User: A glutamate on a helix of my target, a PAS domain-containing protein from Fodinicurvata, faces a cluster of arginines on a 63-residue minibinder.

Target: MAVDAKAYGFQEDASEAVRHLSAHLDSLRDGRTMPPKSKLFPEELPPSLLPGLFVVQVLGDEGPGSTGPWQLRYRLVGTHIVDASGIDWTGQELGPALLENRWQSYREAYEAPLRTRQPTCHRHDFRNFSEGRSYSSRRYLFPLCDSQERITLLVGFFVIESGAWRFG

Starting binder: MDDDFDDISDDEARRDVREIMEASGARLSPREFRRAMRELLQMRRFFGLSRRRFRRLAERLFQ

This is the structural model for those sequences.
Amino acid sequence: MAVDAKAYGFQEDASEAVRHLSAHLDSLRDGRTMPPKSKLFPEELPPSLLPGLFVVQVLGDEGPGSTGPWQLRYRLVGTHIVDASGIDWTGQELGPALLENRWQSYREAYEAPLRTRQPTCHRHDFRNFSEGRSYSSRRYLFPLCDSQERITLLVGFFVIESGAWRFG
Amino acid sequence: MDDDFDDISDDEARRDVREIMEASGARLSPREFRRAMRELLQMRRFFGLSRRRFRRLAERLFQ
Repeated sequence: MAVDAKAYGFQEDASEAVRHLSAHLDSLRDGRTMPPKSKLFPEELPPSLLPGLFVVQVLGDEGPGSTGPWQLRYRLVGTHIVDASGIDWTGQELGPALLENRWQSYREAYEAPLRTRQPTCHRHDFRNFSEGRSYSSRRYLFPLCDSQERITLLVGFFVIESGAWRFG
Repeated sequence: MDDDFDDISDDEARRDVREIMEASGARLSPREFRRAMRELLQMRRFFGLSRRRFRRLAERLFQ
């Protein structure tokens, strides 16, 4: 019995942007579990993705079976995300100092793809600090690896759902 | 440091992007241009883009 092929990324119930990003990253995998970071060329991504894209550097992954601890740092945050959230966290390390009481929820979401080595999607409610508004969104995270299958990068994409969430 | 990192300045990169934007016919407000530049410079810096690859990224952005 052949192992059932698991669809990479997100196809149903995902926006066109997410499906396109999924297909692009899938094309880089060449049969591997995850796309290699070395094959990611941003000039080959659909340009419409860039405003919603973010990138997190991952340190401490030891390859398959790793349980952390991982150190995570934002390296790139697209302009749509900055506009919606009111904050540009580029360069900041994810952790309790940055996120305070939100750290545990963020940790669970960002570490999920590190444990599964597969793309993940989590619902994410956040507050725009400059506007005082709350948003509902989906955070998609795609792990990328080095030649030794250590995860070195998460490529993320936010989809902000129009919908009246009145709390953060 | 044996990397192929292209060592152009932010000012040189900004001039490149302005040339590409104008050639494409794109019209951005000063605020929109600053946002596009911030995004492009982040990409250049993190991915270590050569000048040629950076210009290609900008060309695709303004298509």

How do the two meet?

Advisor: That glutamate is E43, and the binder's third helix surrounds it with R53, R56, L57 and R60. The binder's second helix lays E39, Q42, M43, F46 and F47 across a largely nonpolar target patch that includes P42, L50 and L76. All structures and binding changes here come from a model's predictions, not from measurements. Each mutant is compared with the baseline, the best design so far.

User: What does E39L do in the second helix?

Advisor: It is predicted to be tolerated, and the baseline stays. Glutamate rests against the target's L50, P51 and T79, whereas leucine touches L50 and L76. A nonpolar side chain suits those neighbors, but the exchange brings no net advantage.

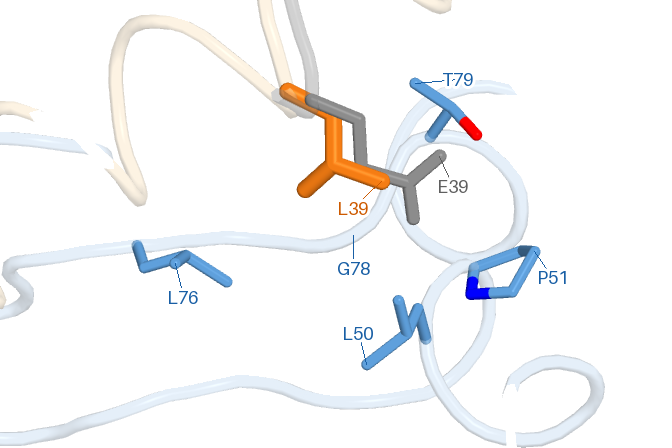
E39L is shown with the old side chain in gray, the new one in orange, and target residues L50, P51, L76 and T79 in blue. The close-ups each come from a single predicted structure, whose polar contacts are dashed; the text goes by what most predictions agree on, which may be fewer bonds.

User: And E39L/R56K?

Advisor: This pair ranks about level with the baseline and is not kept. L39 touches only the target's L50. In the third helix, lysine preserves both arginine's positive charge and its contact with the target's E43.

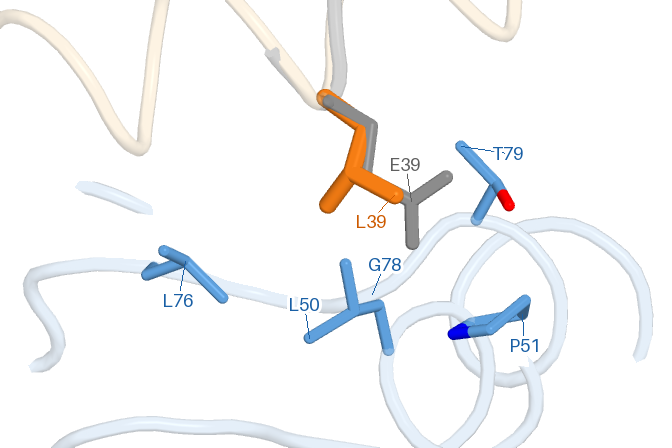
E39L appears beside target residues L50, P51, L76 and T79.

User: What about F46A?

Advisor: The mutant is expected to be a far weaker binder. The ring lies against the target's V55, R75 and L153, and with only a methyl group there, the binder has no reliable placement. This design seems to depend on that packing.

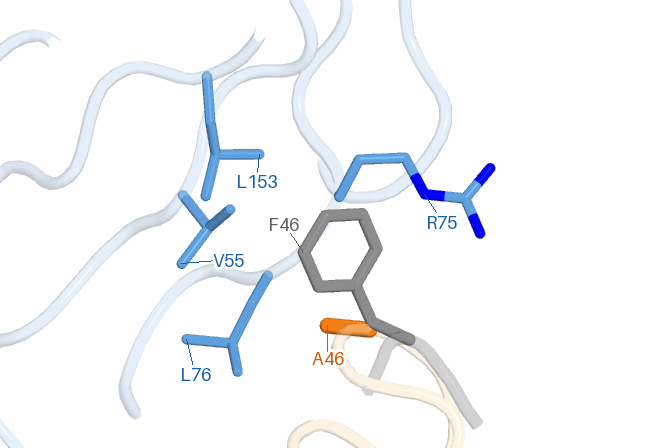
F46A is drawn with target residues V55, R75, L76 and L153.

User: How does E32Q fare?

Advisor: Predicted binding is about the same, so the baseline stands. Neither side chain at this second-helix position holds a steady contact. Binder R38 gains links to the target's V77 backbone and D88, without evident benefit.

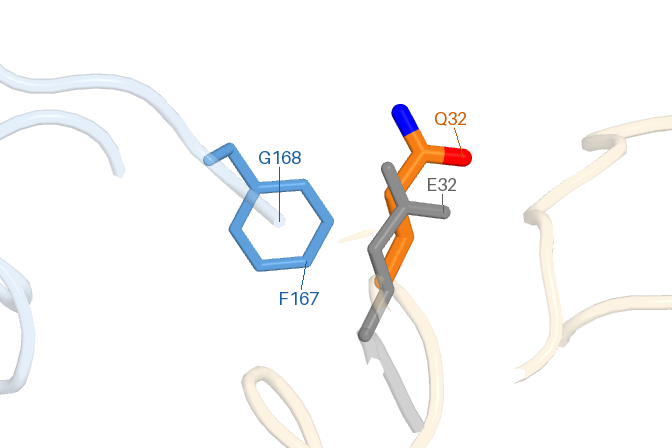
E32Q is shown with target residues F167 and G168.

User: What happens with F47W/R60Y?

Advisor: It is predicted to be severely damaging. Binder F47 normally sits on the target's L40 and P42, while R60 hydrogen-bonds to the target backbone from E43 to L45. The mutant cannot be placed confidently. Tryptophan may be too bulky, or tyrosine unable to replace arginine's bonds, but the effects cannot be separated.

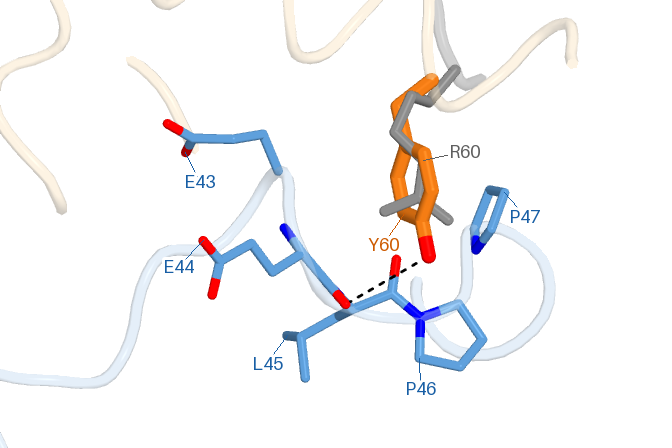
R60Y appears alongside target residues E43 through P47.

User: And E39N?

Advisor: It ranks lower. Asparagine gives up the target's L50, P51 and T79 for L76, which binder Q42 stops touching. Since leucine is tolerated, the lost charge is an unlikely cause; a short polar side chain may simply suit this patch poorly.

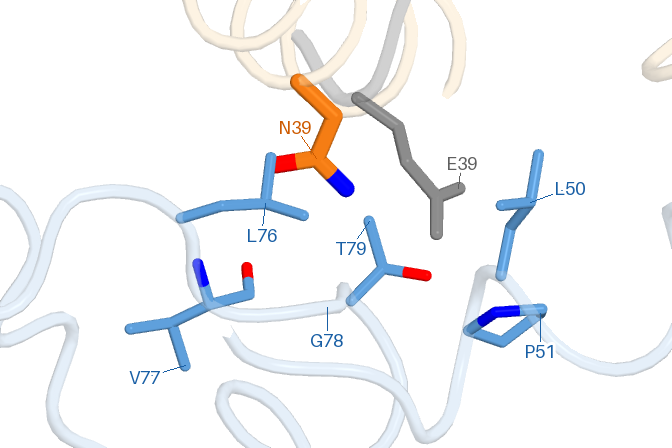
E39N is drawn among target residues L50, P51, L76 and T79.

User: What does M43V do?

Advisor: It is expected to help, and it becomes the baseline. Valine keeps methionine's contacts with the target's P42 and L50 but loses L76. Binder R38 gains a hydrogen bond to the target's V77 backbone and a salt bridge to D88. Those also appear with E32Q, so the likelier explanation is that a compact nonpolar side chain seats the helix better.

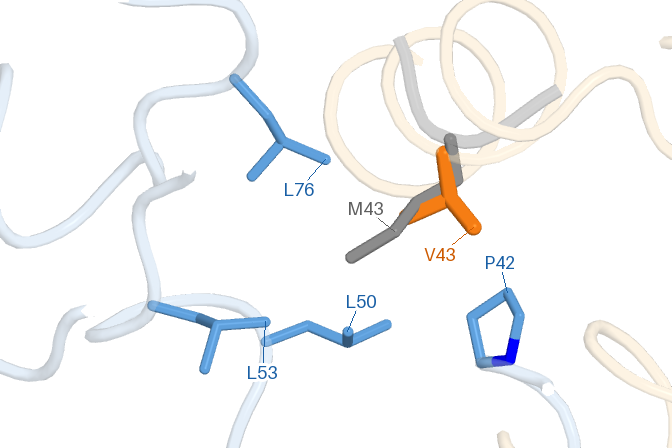
M43V is shown with target residues P42, L50, L53 and L76.

User: How about E39R/F47Q/R60E?

Advisor: Predicted binding is much weaker, with no dependable bound arrangement. In the baseline, E39 hydrogen-bonds to the target's T79, F47 covers its L40 and P42, and R60 grips its backbone. Putting glutamate near the target's E43 and E44 plausibly causes repulsion, though any of the mutations could be responsible.

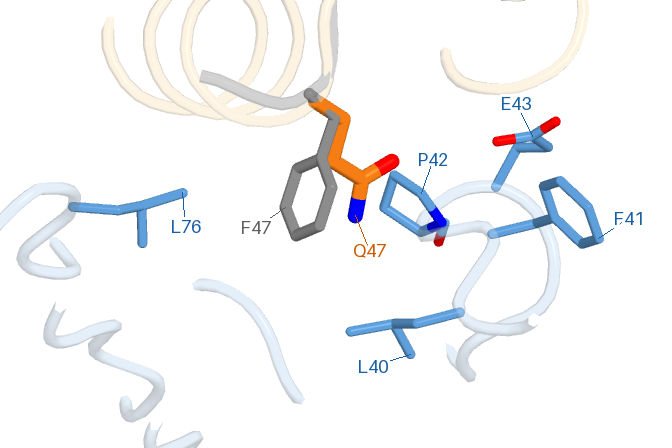
F47Q, with the mutant laid onto the earlier design's pose, appears near target residues L40, F41, P42 and L76.

User: And D16E/Q42R?

Advisor: The pair is expected to hurt. Position 16, in the first helix, has no steady contact either way. R42 retains glutamine's hydrogen bonds to the target's V77 backbone and T90, loses its packing against L76, and adds a salt bridge to D88. Binder R38 loses its own bond to V77, which suggests that the neighboring arginines compete.

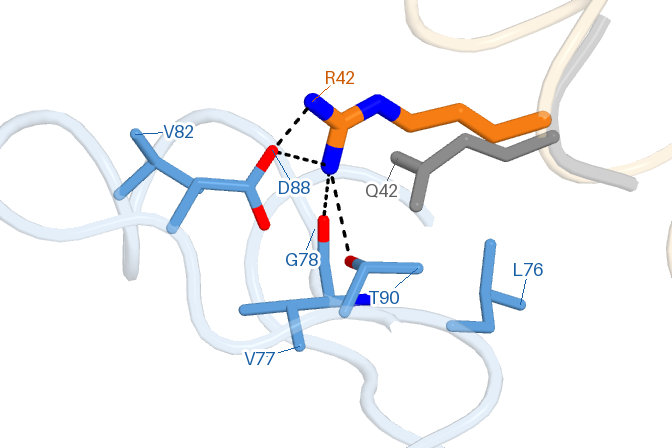
Q42R is drawn with target residues L76, V77, D88 and T90.

User: What about R38D/E39L/Q42R?

Advisor: This combination is predicted to be advantageous, and it joins M43V in the baseline. D38 still touches the target's T79 but gives up V77 and D88, while R42 bonds to both of those and to T90. L39 trades hydrogen bonds with T79 for nonpolar contact with the target's L50 and P51. Removing R38 may leave R42 without a rival, although no single mutation can take the credit.

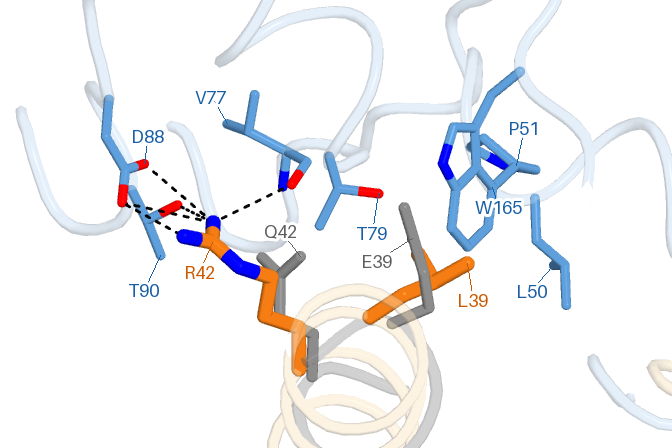
Q42R and E39L are shown with target residues L50, P51, V77, T79, D88 and T90.

User: How does R42H fare?

Advisor: It ranks far lower. Histidine merely rests against the target's T90, losing the hydrogen bonds and the D88 salt bridge, and binder D38, L39 and F46 also shed contacts. Shorter and mostly uncharged, it probably cannot span this polar site as arginine does.

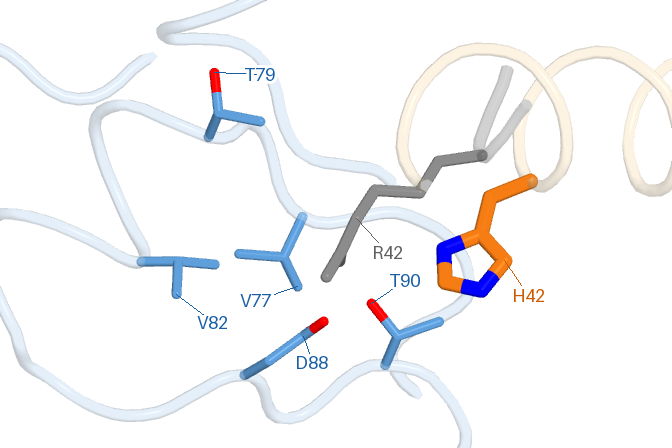
R42H appears beside target residues V77, D88 and T90.

User: And V43W/R56H/L57G?

Advisor: This mutant is expected to be a much weaker binder, and its position on the target is uncertain. Baseline V43 fits against the target's P42 and L76, while R56 and L57 flank its E43. Tryptophan could overfill its space and glycine could loosen the third helix, but neither effect is isolated.

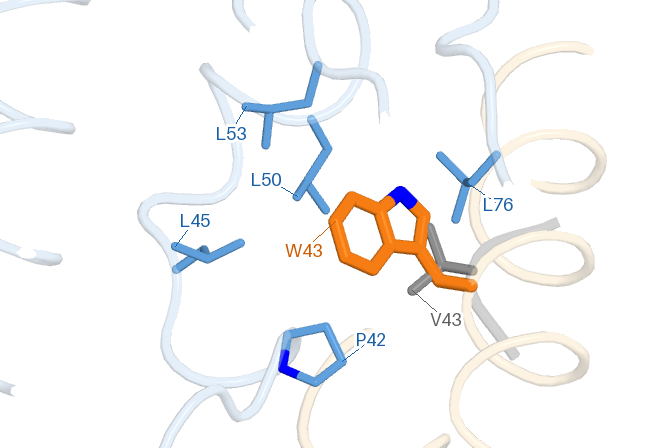
V43W is drawn among target residues P42, L45, L50, L53 and L76.

User: What does D11A do?

Advisor: It is predicted to be tolerated, but is not carried forward. Neither aspartate nor alanine at this first-helix position steadily touches the target.

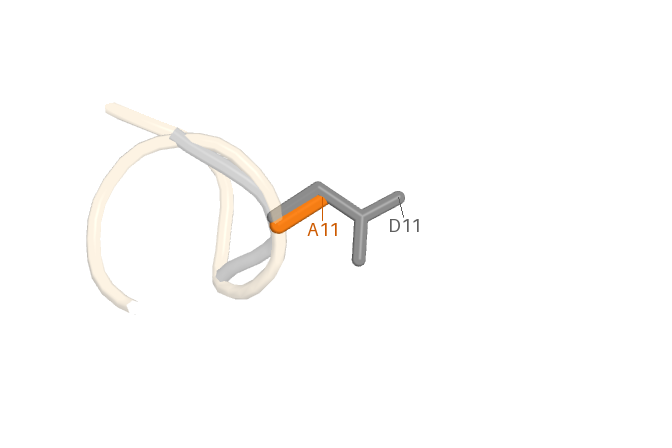
D11A is shown with no target residue close enough to draw.

User: What happens with F46A/L61V?

Advisor: Predicted binding is stronger, and both mutations enter the baseline. A46 keeps the target's L76 but loses V55, R75 and L153. In the third helix, L61 only grazes the target's P47, and V61 brushes P47 and L50. Binder L39 also picks up the target's T79.

These contacts do not readily explain the gain. F46A alone is predicted to be very damaging in the starting design, so either the intervening mutations or L61V may make the ring dispensable.

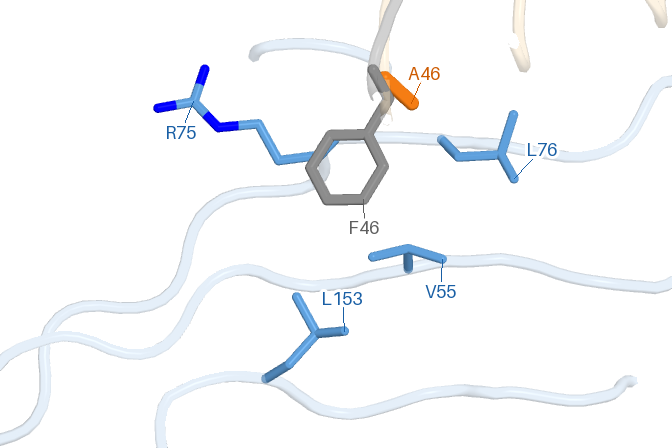
F46A appears with target residues V55, R75, L76 and L153.

User: How about F47M/R56F?

Advisor: It is predicted to be damaging. F47 spans the target's L40, P42 and V55, whereas methionine reaches only P42. F56 lies against the target's E43, which R56 only skims, but offers no complementary charge. Losing the ring at 47 is a plausible cause, though R56F may contribute.

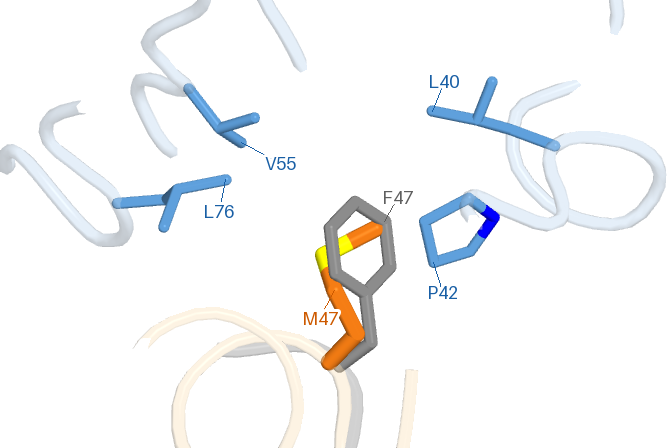
F47M is drawn with target residues L40, P42, V55 and L76.

User: And D38T?

Advisor: It is expected to hurt. Both side chains touch the target's T79, so the contacts give no reason. Aspartate's negative charge may help steady the binder's nearby R35 and R42.

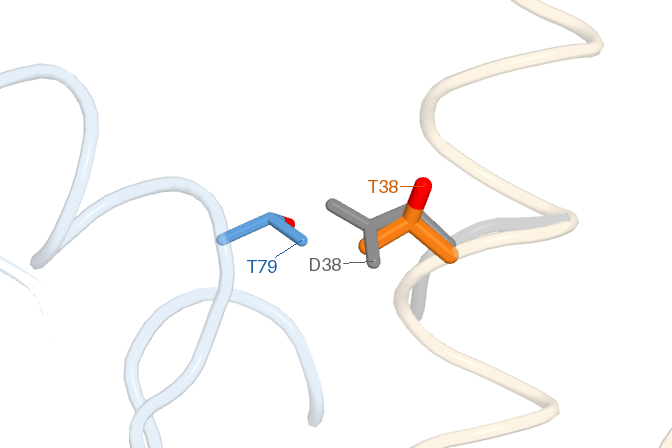
D38T is shown next to target residue T79.

User: What about S50T/E59R?

Advisor: It ranks about the same, leaving the baseline in place. Position 50 is in a binder loop and 59 is in the third helix, and neither makes lasting contact with the target before or after.

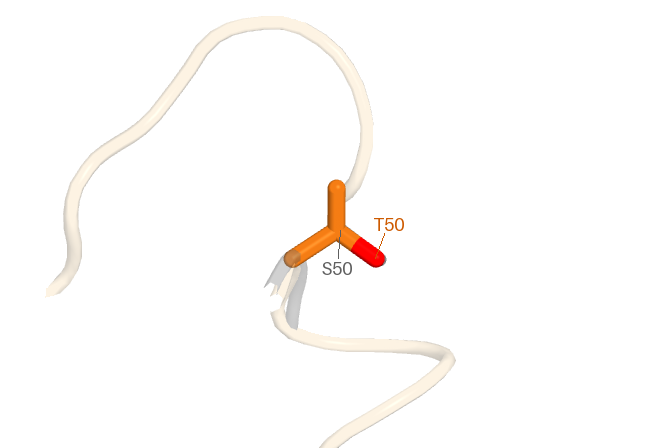
S50T appears with no target residue near enough to draw.

User: Which design comes out best overall?

Advisor: The one carrying R38D/E39L/Q42R/M43V/F46A/L61V, which is expected to be a far stronger binder than the start and has a confidently predicted interface.

Its sequence: MDDDFDDISDDEARRDVREIMEASGARLSPREFRRAMDLLLRVRRAFGLSRRRFRRLAERVFQ

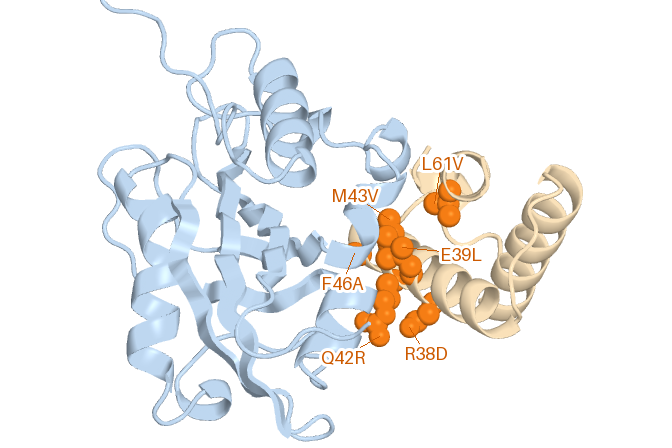
The whole final complex shows the target in pale blue and the binder in pale orange, with side chains that differ from the start as orange spheres.

User: So what does this target want from a binder?

Advisor: The predictions favor a nonpolar center bordered by arginines. On the binder's second helix, that means leucine at 39 against the target's L50 and P51, compact valine at 43 against its P42 and L76, and phenylalanine at 47 over its L40, P42 and V55. Arginine at 42 reaches the target's V77, D88 and T90, and is favored in the company of D38 and L39. Alanine at 46 is favored only in the remodeled design with V61.

Around that center, the best design retains R35 for the target's D83, R53 and L57 for its E43, and R60 for the backbone there, though none of these is tested alone.

The predictions argue against asparagine at 39, histidine at 42, threonine in place of D38, and probably arginines at both 38 and 42. More tentatively, since the evidence comes from combined mutations, they discourage bulk at 43, glycine at 57, and replacing F47 or R60. The mutations at 11, 32, 50 and 59, which lack steady target contacts, leave predicted binding largely unchanged.